# Nanobody design against Armadillo repeat-containing protein 8

The target is Armadillo repeat-containing protein 8 from rosids, possibly a single domain of it.

Target sequence: MPTSASTHRPEDLLTRLRSANADADAKLKALREVKNQIIGNRTKKLSYIKLGAVPAVVSVLAATADDCSSVLVQSAAALGSFACGFEAGVQAVLRAGAFPHLLRLLSNSNGKVVSQLI

Starting nanobody, numbered sequentially along the chain: QVKLQESGGGLVQPGGSLRLSCASSVPISRFHFMGWYRQAPGKQRELVAGIVRRYGPYYADSVKGRFTISRDDAKNTVFLQMNSLTTEDTAVYYCNAFTIVRGRLYEYWGQGTQVTVSS

Modelled complex:
């Protein structure tokens, strides 16, 4: 069992996503790394869900200004990755209240990109 | 032209039930989203429930466990079963649907149906 395997611990990434003081670049990097870790990995998806990752990403999506399109897009992409082929991920995204925020994005200049994830 | 027609609104006592229907003039299988918003006087319109193509049913926290959304593709209709109603559910309920074709959003709204929960 690995005890110190990665510099990108899930708890540290989620702390970054939850931080009011983290800038857009820091959030963007954390979102990409979470997505990279969960793609094709049901065990990692479950671990992140248990740590509250899906609500954390929805909070980033909800708190991000409409003109900060890179963070909005990567938040939506991360949610899509949790849900991809994974019923527990689908339910986590639904329970976290993602859809009012995703639907809002479809009505603005980010709508083309977000439509691919719905 | 796509048309959405709501029905089933009305006056009901607290604790009662209503079933809203939204009939579409086109097959509902073409929509990426079909569902319900509501707007109470002086408040912003809010998403209540919807069927999201890739994700299935969505419910706002305020209605979870009380409202059930369903669809009948043969009738081109989406239903909202509303149970255990309270006065805070009083609003105009609007059917909404959209589709996305090559990145372009095509959005449709019904005219609204009044739901009033009052003693």
């Amino acid at each position: 069992m690995p005890t110190s395997a990665s510099t990108h611990r899930p708890e540290d990434l989620l702390t970054r996503l939850r931080s009011a003081n983290a800038d857009a670049d820091a959030k963007l990097k954390a979102l990409r790394e979470v997505k990279n870790q969960i793609i094709g990995n049901r065990t990692k998806k479950l671990s992140y869900i248990k740590l509250g990752a899906v609500p954390a990403v929805v909070s980033v999506l909800a708190a991000t200004a409409d003109d900060c399109s890179s963070v909005l897009v990567q938040s939506a992409a991360a949610l899509g990755s949790f849900a991809c082929g994974f019923e527990a991920g689908v339910q986590a995204v639904l329970r976290a209240g993602a859809f009012p925020h995703l639907l809002r994005l479809l009505s603005n200049s980010n709508g083309k990109v977000v439509s691919q994830l719905i | 032209q796509v048309k959405l027609q709501e029905s089933g609104g009305g006056l009901v006592q607290p604790g009662g039930s209503l079933r809203l229907s939204c009939a579409s003039s086109v097959p509902i299988s073409r929509f990426h989203f079909m569902g319900w918003y509501r707007q109470a006087p002086g408040k912003q319109r809010e998403l209540v429930a919807g069927i999201v193509r890739r994700y299935g049913p969505y419910y706002a926290d305020s209605v979870k466990g009380r409202f059930t959304i369903s669809r009948d593709d043969a009738k081109n209709t989406v239903f909202l079963q509303m149970n255990s109603l309270t006065t805070e559910d009083t609003a105009v309920y609007y059917c909404n649907a959209f589709t996305i074709v090559r990145g372009r959003l095509y959005e449709y709204w019904g005219q609204g149906t009044q739901v009033t929960v009052s003693s």

All structures and binding effects described here come from computation, not measurement.

## Step 1: Tyrosine in place of Phe33, alanine in place of Pro57

Together, these swaps in the binder's CDR1 and CDR2 are expected to weaken binding. One adds a hydroxyl to a ring and the other frees the backbone, but neither the start nor the variant has a reliable placement on the target, so contacts cannot explain the result.

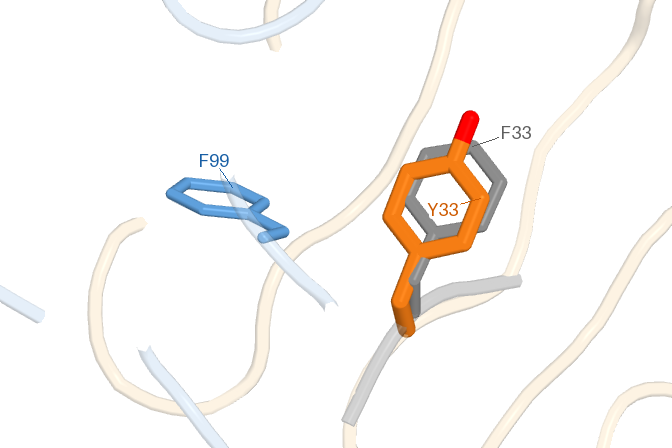
Tyrosine (orange) in place of Phe33 (gray) near target Phe99 (blue), with the old binder laid onto the new pose. Only one of the repeated predictions is pictured each time, with dashes for its possible hydrogen bonds; the discussion ignores those that don't recur across predictions.

## Step 2: Methionine in place of Arg54

With methionine at this CDR2 position, the predicted association seems to deteriorate. The side chain stays long but loses its charge and hydrogen-bond donors. Docking remains uncertain, so no particular contact can be blamed.

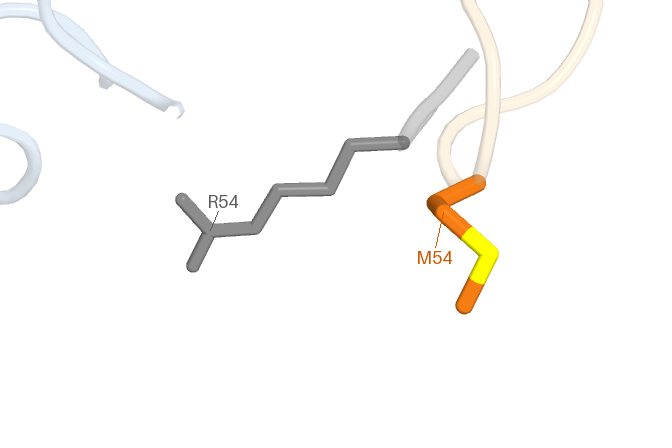
Methionine in place of Arg54, with the old binder laid onto the new pose and no target residue close enough to draw.

## Step 3: Phenylalanine in place of Tyr58

Predicted binding declines versus the working design, which is still the starting sequence. This CDR2 swap removes only a hydroxyl, whose role is unclear without a dependable pose.

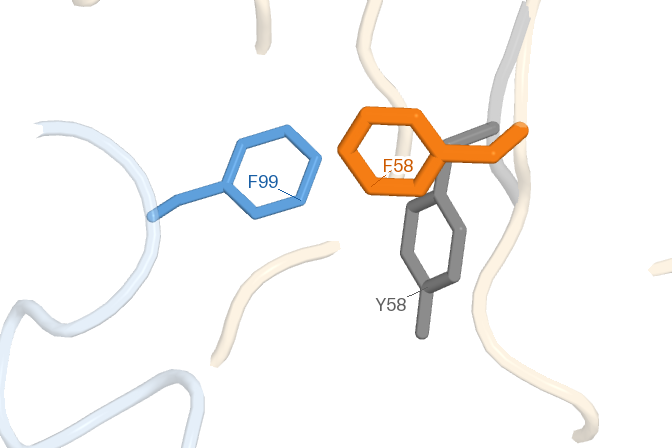
Phenylalanine in place of Tyr58 near target Phe99, with the old binder superposed on the new pose.

## Step 4: Phenylalanine in place of Val52, glutamine in place of Arg54

These swaps are expected to weaken binding. CDR2 gains bulk and loses a charge, and the binder still finds no clear placement. The two effects cannot be separated.

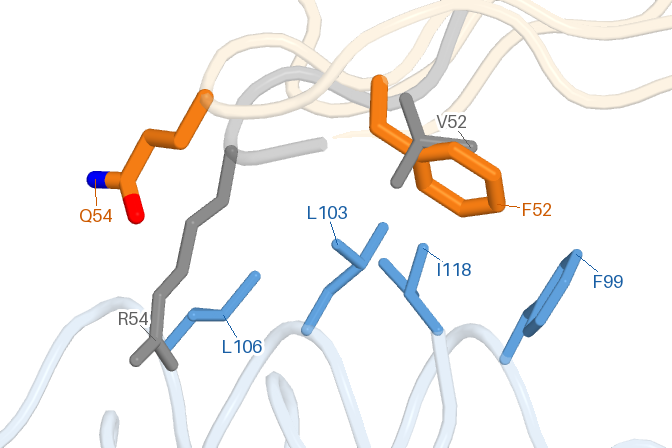
Phenylalanine and glutamine in place of Val52 and Arg54 near target Phe99, Leu103, Leu106 and Ile118, with the old binder laid onto the new pose.

## Step 5: Asparagine in place of Tyr58

With a small amide replacing the aromatic ring, the modelled association seems to worsen. The interface is again too uncertain to say why, and the start remains the working design.

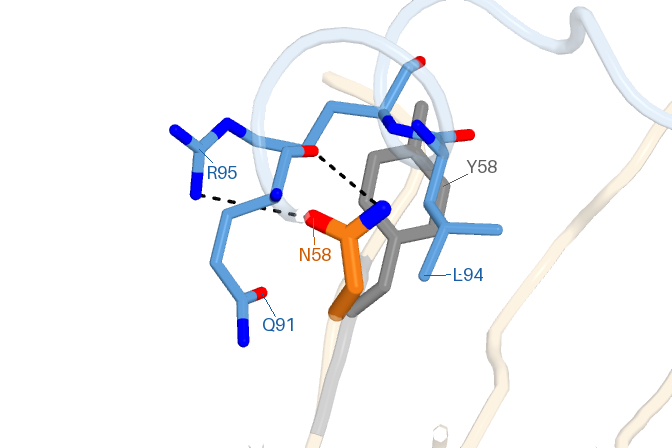
Asparagine in place of Tyr58 near target Gln91, Leu94 and Arg95, with the old binder superposed on the new pose.

## Step 6: Asparagine in place of His32

Predicted binding improves over the working design, and this CDR1 swap is carried forward. The binder now adopts a credible pose, in which Asn32 only grazes target Ile118. So light a contact hardly explains the gain; the smaller side chain may instead help the loops settle against the target.

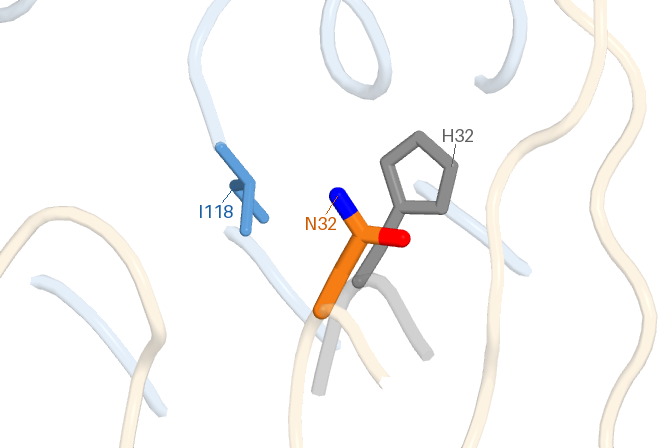
Asparagine in place of His32, beside target Ile118.

## Step 7: Leucine in place of Val52

Leucine here is expected to weaken binding greatly. Binder Val52 rests against target Phe99, and with leucine the placement becomes unreliable. This pose may leave little room for a longer side chain, even a hydrophobic one.

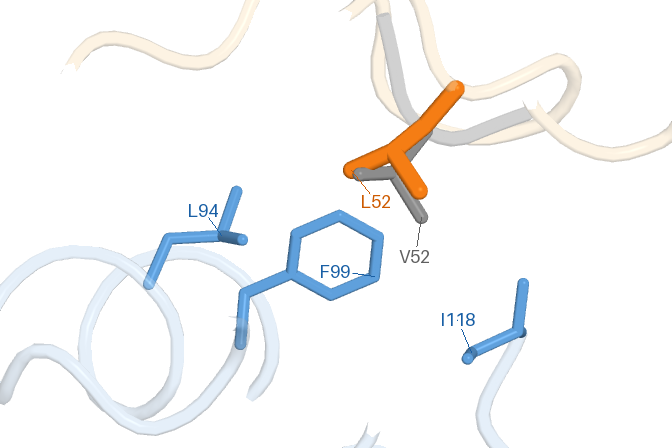
Leucine in place of Val52, with target Leu94, Phe99 and Ile118.

## Step 8: Serine in place of Pro57

With serine, the predicted association seems to deteriorate sharply. Binder Pro57 merely brushes target Leu94, yet the variant has no settled pose. Proline restricts the backbone, so its value probably lies in shaping CDR2, although that is an inference.

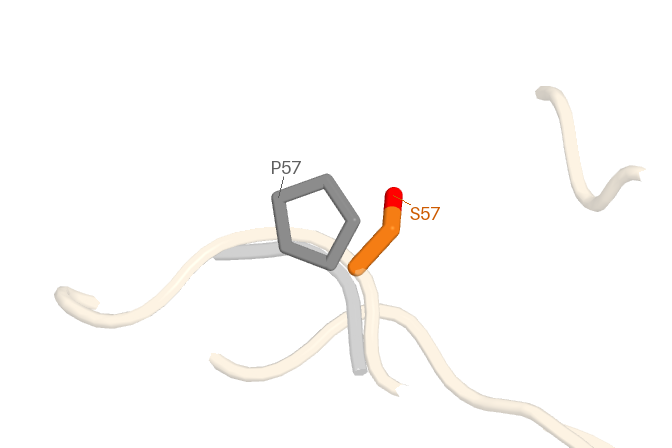
Serine in place of Pro57, with no target residue near enough to show.

## Step 9: Phenylalanine in place of Tyr55

Computed binding falls versus the working design. Binder Tyr55 lies against target Ala83, Val90, Val93, Leu94 and Phe99 and hydrogen-bonds to the backbone of target Leu117. Phenylalanine keeps the ring, yet the docking becomes uncertain, suggesting that the hydroxyl helps fix the ring on this hydrophobic patch.

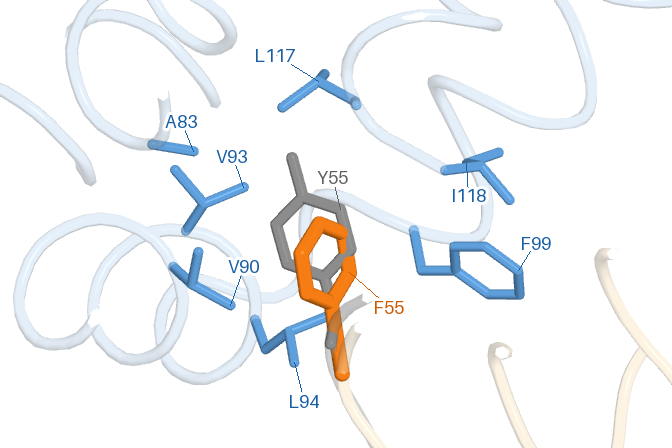
Phenylalanine in place of Tyr55, with target Ala83, Val90, Val93, Leu94, Phe99 and Leu117.

## Step 10: Serine in place of Arg54, alanine in place of Tyr55

The pair is expected to weaken binding severely. Binder Arg54 hydrogen-bonds to the backbone of target Leu117 and leans on target Ile118, while Tyr55 covers the hydrophobic patch. The variant has no trustworthy placement. The short replacements probably cannot reach those partners, though neither swap is isolated here.

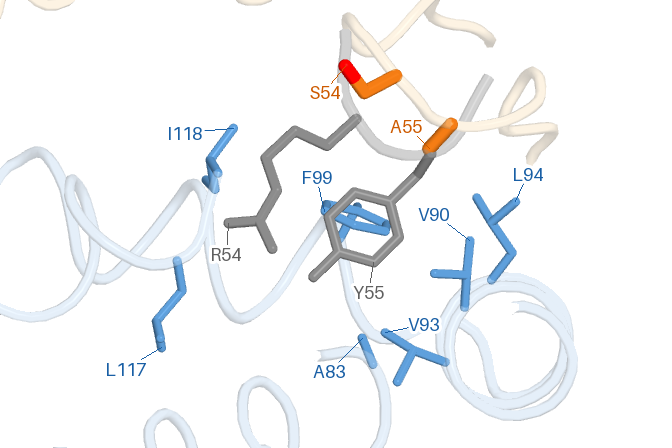
Serine and alanine in place of Arg54 and Tyr55, laid onto the earlier pose near target Ala83, Val93, Phe99, Leu117 and Ile118.

## Step 11: Methionine in place of Asn32, tyrosine in place of Val52

With both swaps, the modelled association seems to deteriorate markedly. Binder Asn32 skims target Ile118 and Val52 meets target Phe99; enlarging both leaves the docking unresolved. Crowding at either site is plausible. The working design still carries only the Asn32 swap.

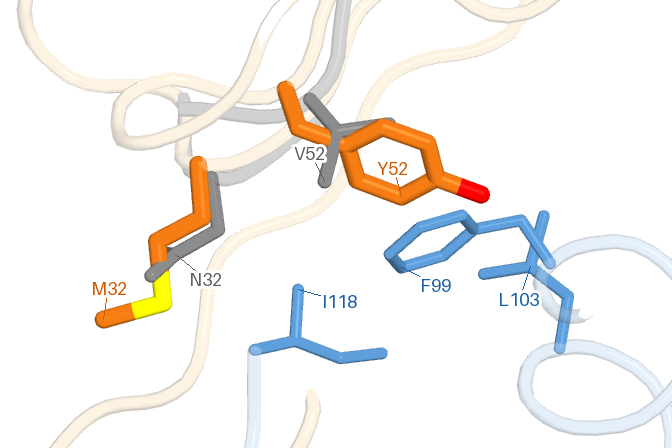
Methionine and tyrosine in place of Asn32 and Val52, laid onto the earlier pose near target Phe99, Leu103 and Ile118.

## Step 12: Lysine in place of Phe98, threonine in place of Leu105

Predicted binding improves over the working design, and both CDR3 swaps are kept. Binder Phe98 contacts target Leu103, Leu106 and Ile118; Lys98 retains the leucines, presumably through the hydrocarbon part of its side chain. Thr105 sits against target Leu106 as Leu105 does, and adds a hydrogen bond to that residue's backbone.

The pose also shifts. Binder Phe33 and framework Leu47 gain contact with target Phe99, and Leu47 leaves target Pro100. Binder Tyr55 trades target Val90 and Leu94 for Leu102, and its hydrogen bond now goes to the backbone of target Gly80. The gain could reflect the new bond or this wider rearrangement, and neither swap can take sole credit.

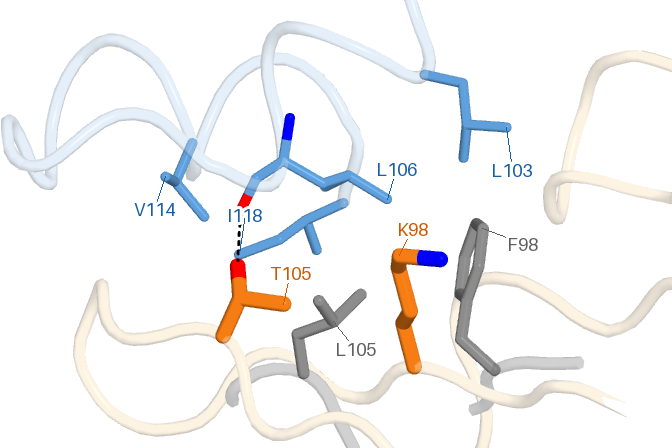
Lysine and threonine in place of Phe98 and Leu105, with target Leu103, Leu106, Val114 and Ile118.

## Step 13: Leucine in place of Tyr55

This swap is expected to weaken binding greatly. Binder Tyr55 bonds to the target's Gly80 backbone and nestles among Ala83, Val93, Phe99 and Leu102, whereas leucine reaches only target Leu94. Elsewhere, binder Ile100 moves from target Val114, Leu117 and Ile118 to Gly111 and Ser115, and binder Arg54 picks up packing against target Leu117. As with phenylalanine, hydrophobicity alone appears insufficient at position 55.

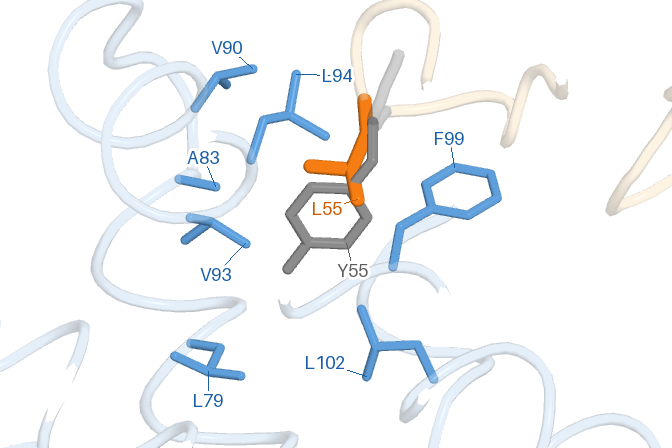
Leucine in place of Tyr55, with target Ala83, Val93, Leu94, Phe99 and Leu102.

## Step 14: Serine in place of Phe33, leucine in place of Tyr58

With these swaps, the predicted association seems to worsen steeply. Binder Phe33 lies against target Phe99 and Leu103, and Tyr58 against target Phe99 and Pro100. Without the two rings, no reliable pose emerges. Loss of aromatic packing around Phe99 is a likely cause, but each swap's share is unknown.

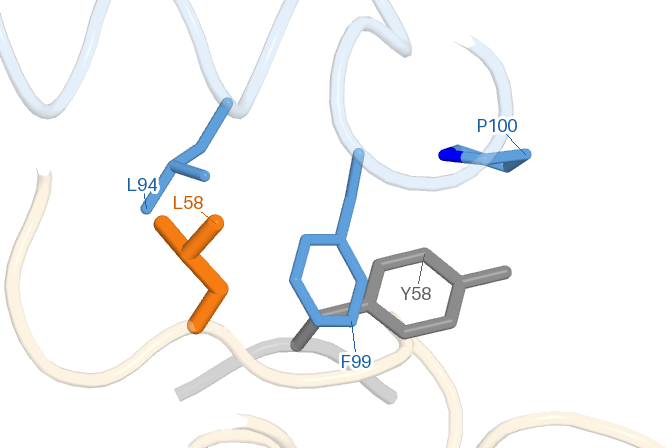
Leucine in place of Tyr58, with target Leu94, Phe99 and Pro100.

## Step 15: Leucine in place of Val52, alongside Lys98 and Thr105

Predicted binding improves greatly over the working design, and Leu52 is carried forward. Both valine and leucine contact target Phe99, so a new partner does not explain the gain.

The same swap is strongly disfavored in step 7, where the binder differs only at positions 98 and 105. The pose shift accompanying those CDR3 swaps may create room that leucine fills better than valine.

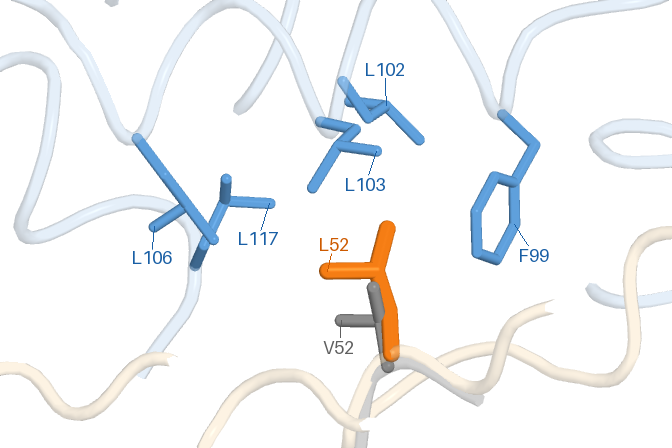
Leucine in place of Val52, with target Phe99, Leu102, Leu103, Leu106 and Leu117.

## Step 16: Glutamate in place of Arg53

This CDR2 charge reversal is expected to weaken binding, so Arg53 stays. Arginine makes only glancing contact with target Ile118, and glutamate holds no consistent contact. Binder Ile100 also loses target Leu117, which suggests an indirect effect on how CDR3 sits.

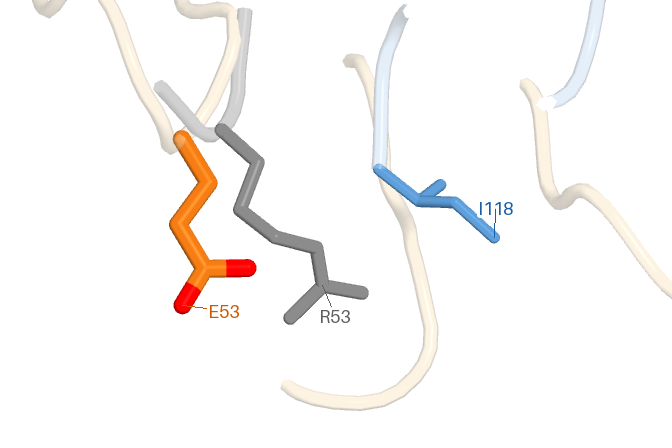
Glutamate in place of Arg53, near target Ile118.

## The resulting design

The best design is that of step 15, predicted to bind far better than the start and with a confidently modelled interface. It carries asparagine in place of His32, leucine in place of Val52, lysine in place of Phe98 and threonine in place of Leu105.

Final sequence: QVKLQESGGGLVQPGGSLRLSCASSVPISRFNFMGWYRQAPGKQRELVAGILRRYGPYYADSVKGRFTISRDDAKNTVFLQMNSLTTEDTAVYYCNAKTIVRGRTYEYWGQGTQVTVSS

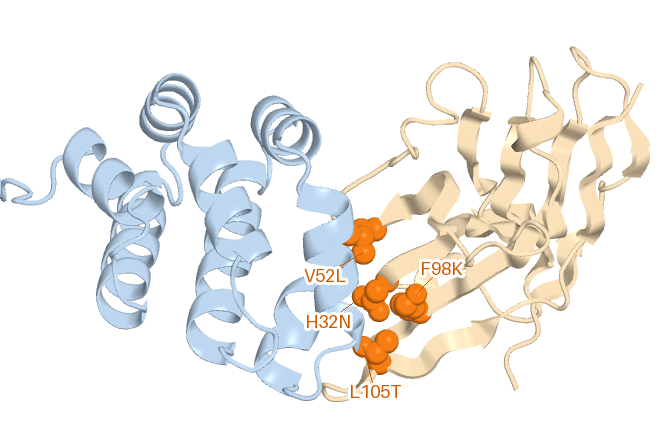
The whole final complex, with the target pale blue, the binder pale orange and side chains that differ from the start as orange spheres.

## What this target wants from a binder

The predictions favor hydrophobic packing on a mostly helical site, supported by hydrogen bonds to the target's backbone. Target Phe99 is central, surrounded by binder Phe33, Leu47, Leu52 and Tyr58. The favored combination has aromatic rings at 33 and 58 and an aliphatic side chain at 52, where leucine is preferred only with Lys98 and Thr105 present.

Position 55 favors tyrosine, which in the final model meets target Ala83, Val93 and Leu102 and bonds to the Gly80 backbone. Beside it, binder Arg54 supplies a long hydrogen-bond donor to the backbones of target Gly80 and Gln116.

In CDR3, Lys98, Ile100 and Thr105 gather around target Leu106. They offer, respectively, a long chain that also meets target Leu103, a branched hydrophobe covering target Val114, Leu117 and Ile118, and a small residue that both packs and hydrogen-bonds.

The predictions also favor keeping Asn32, Arg53 and Pro57 despite their slight contacts. They argue against removing the hydroxyl or ring at 55, stripping the rings at 33 and 58 together, reversing the charge at 53, or assuming that a swap's effect carries over once the pose has shifted.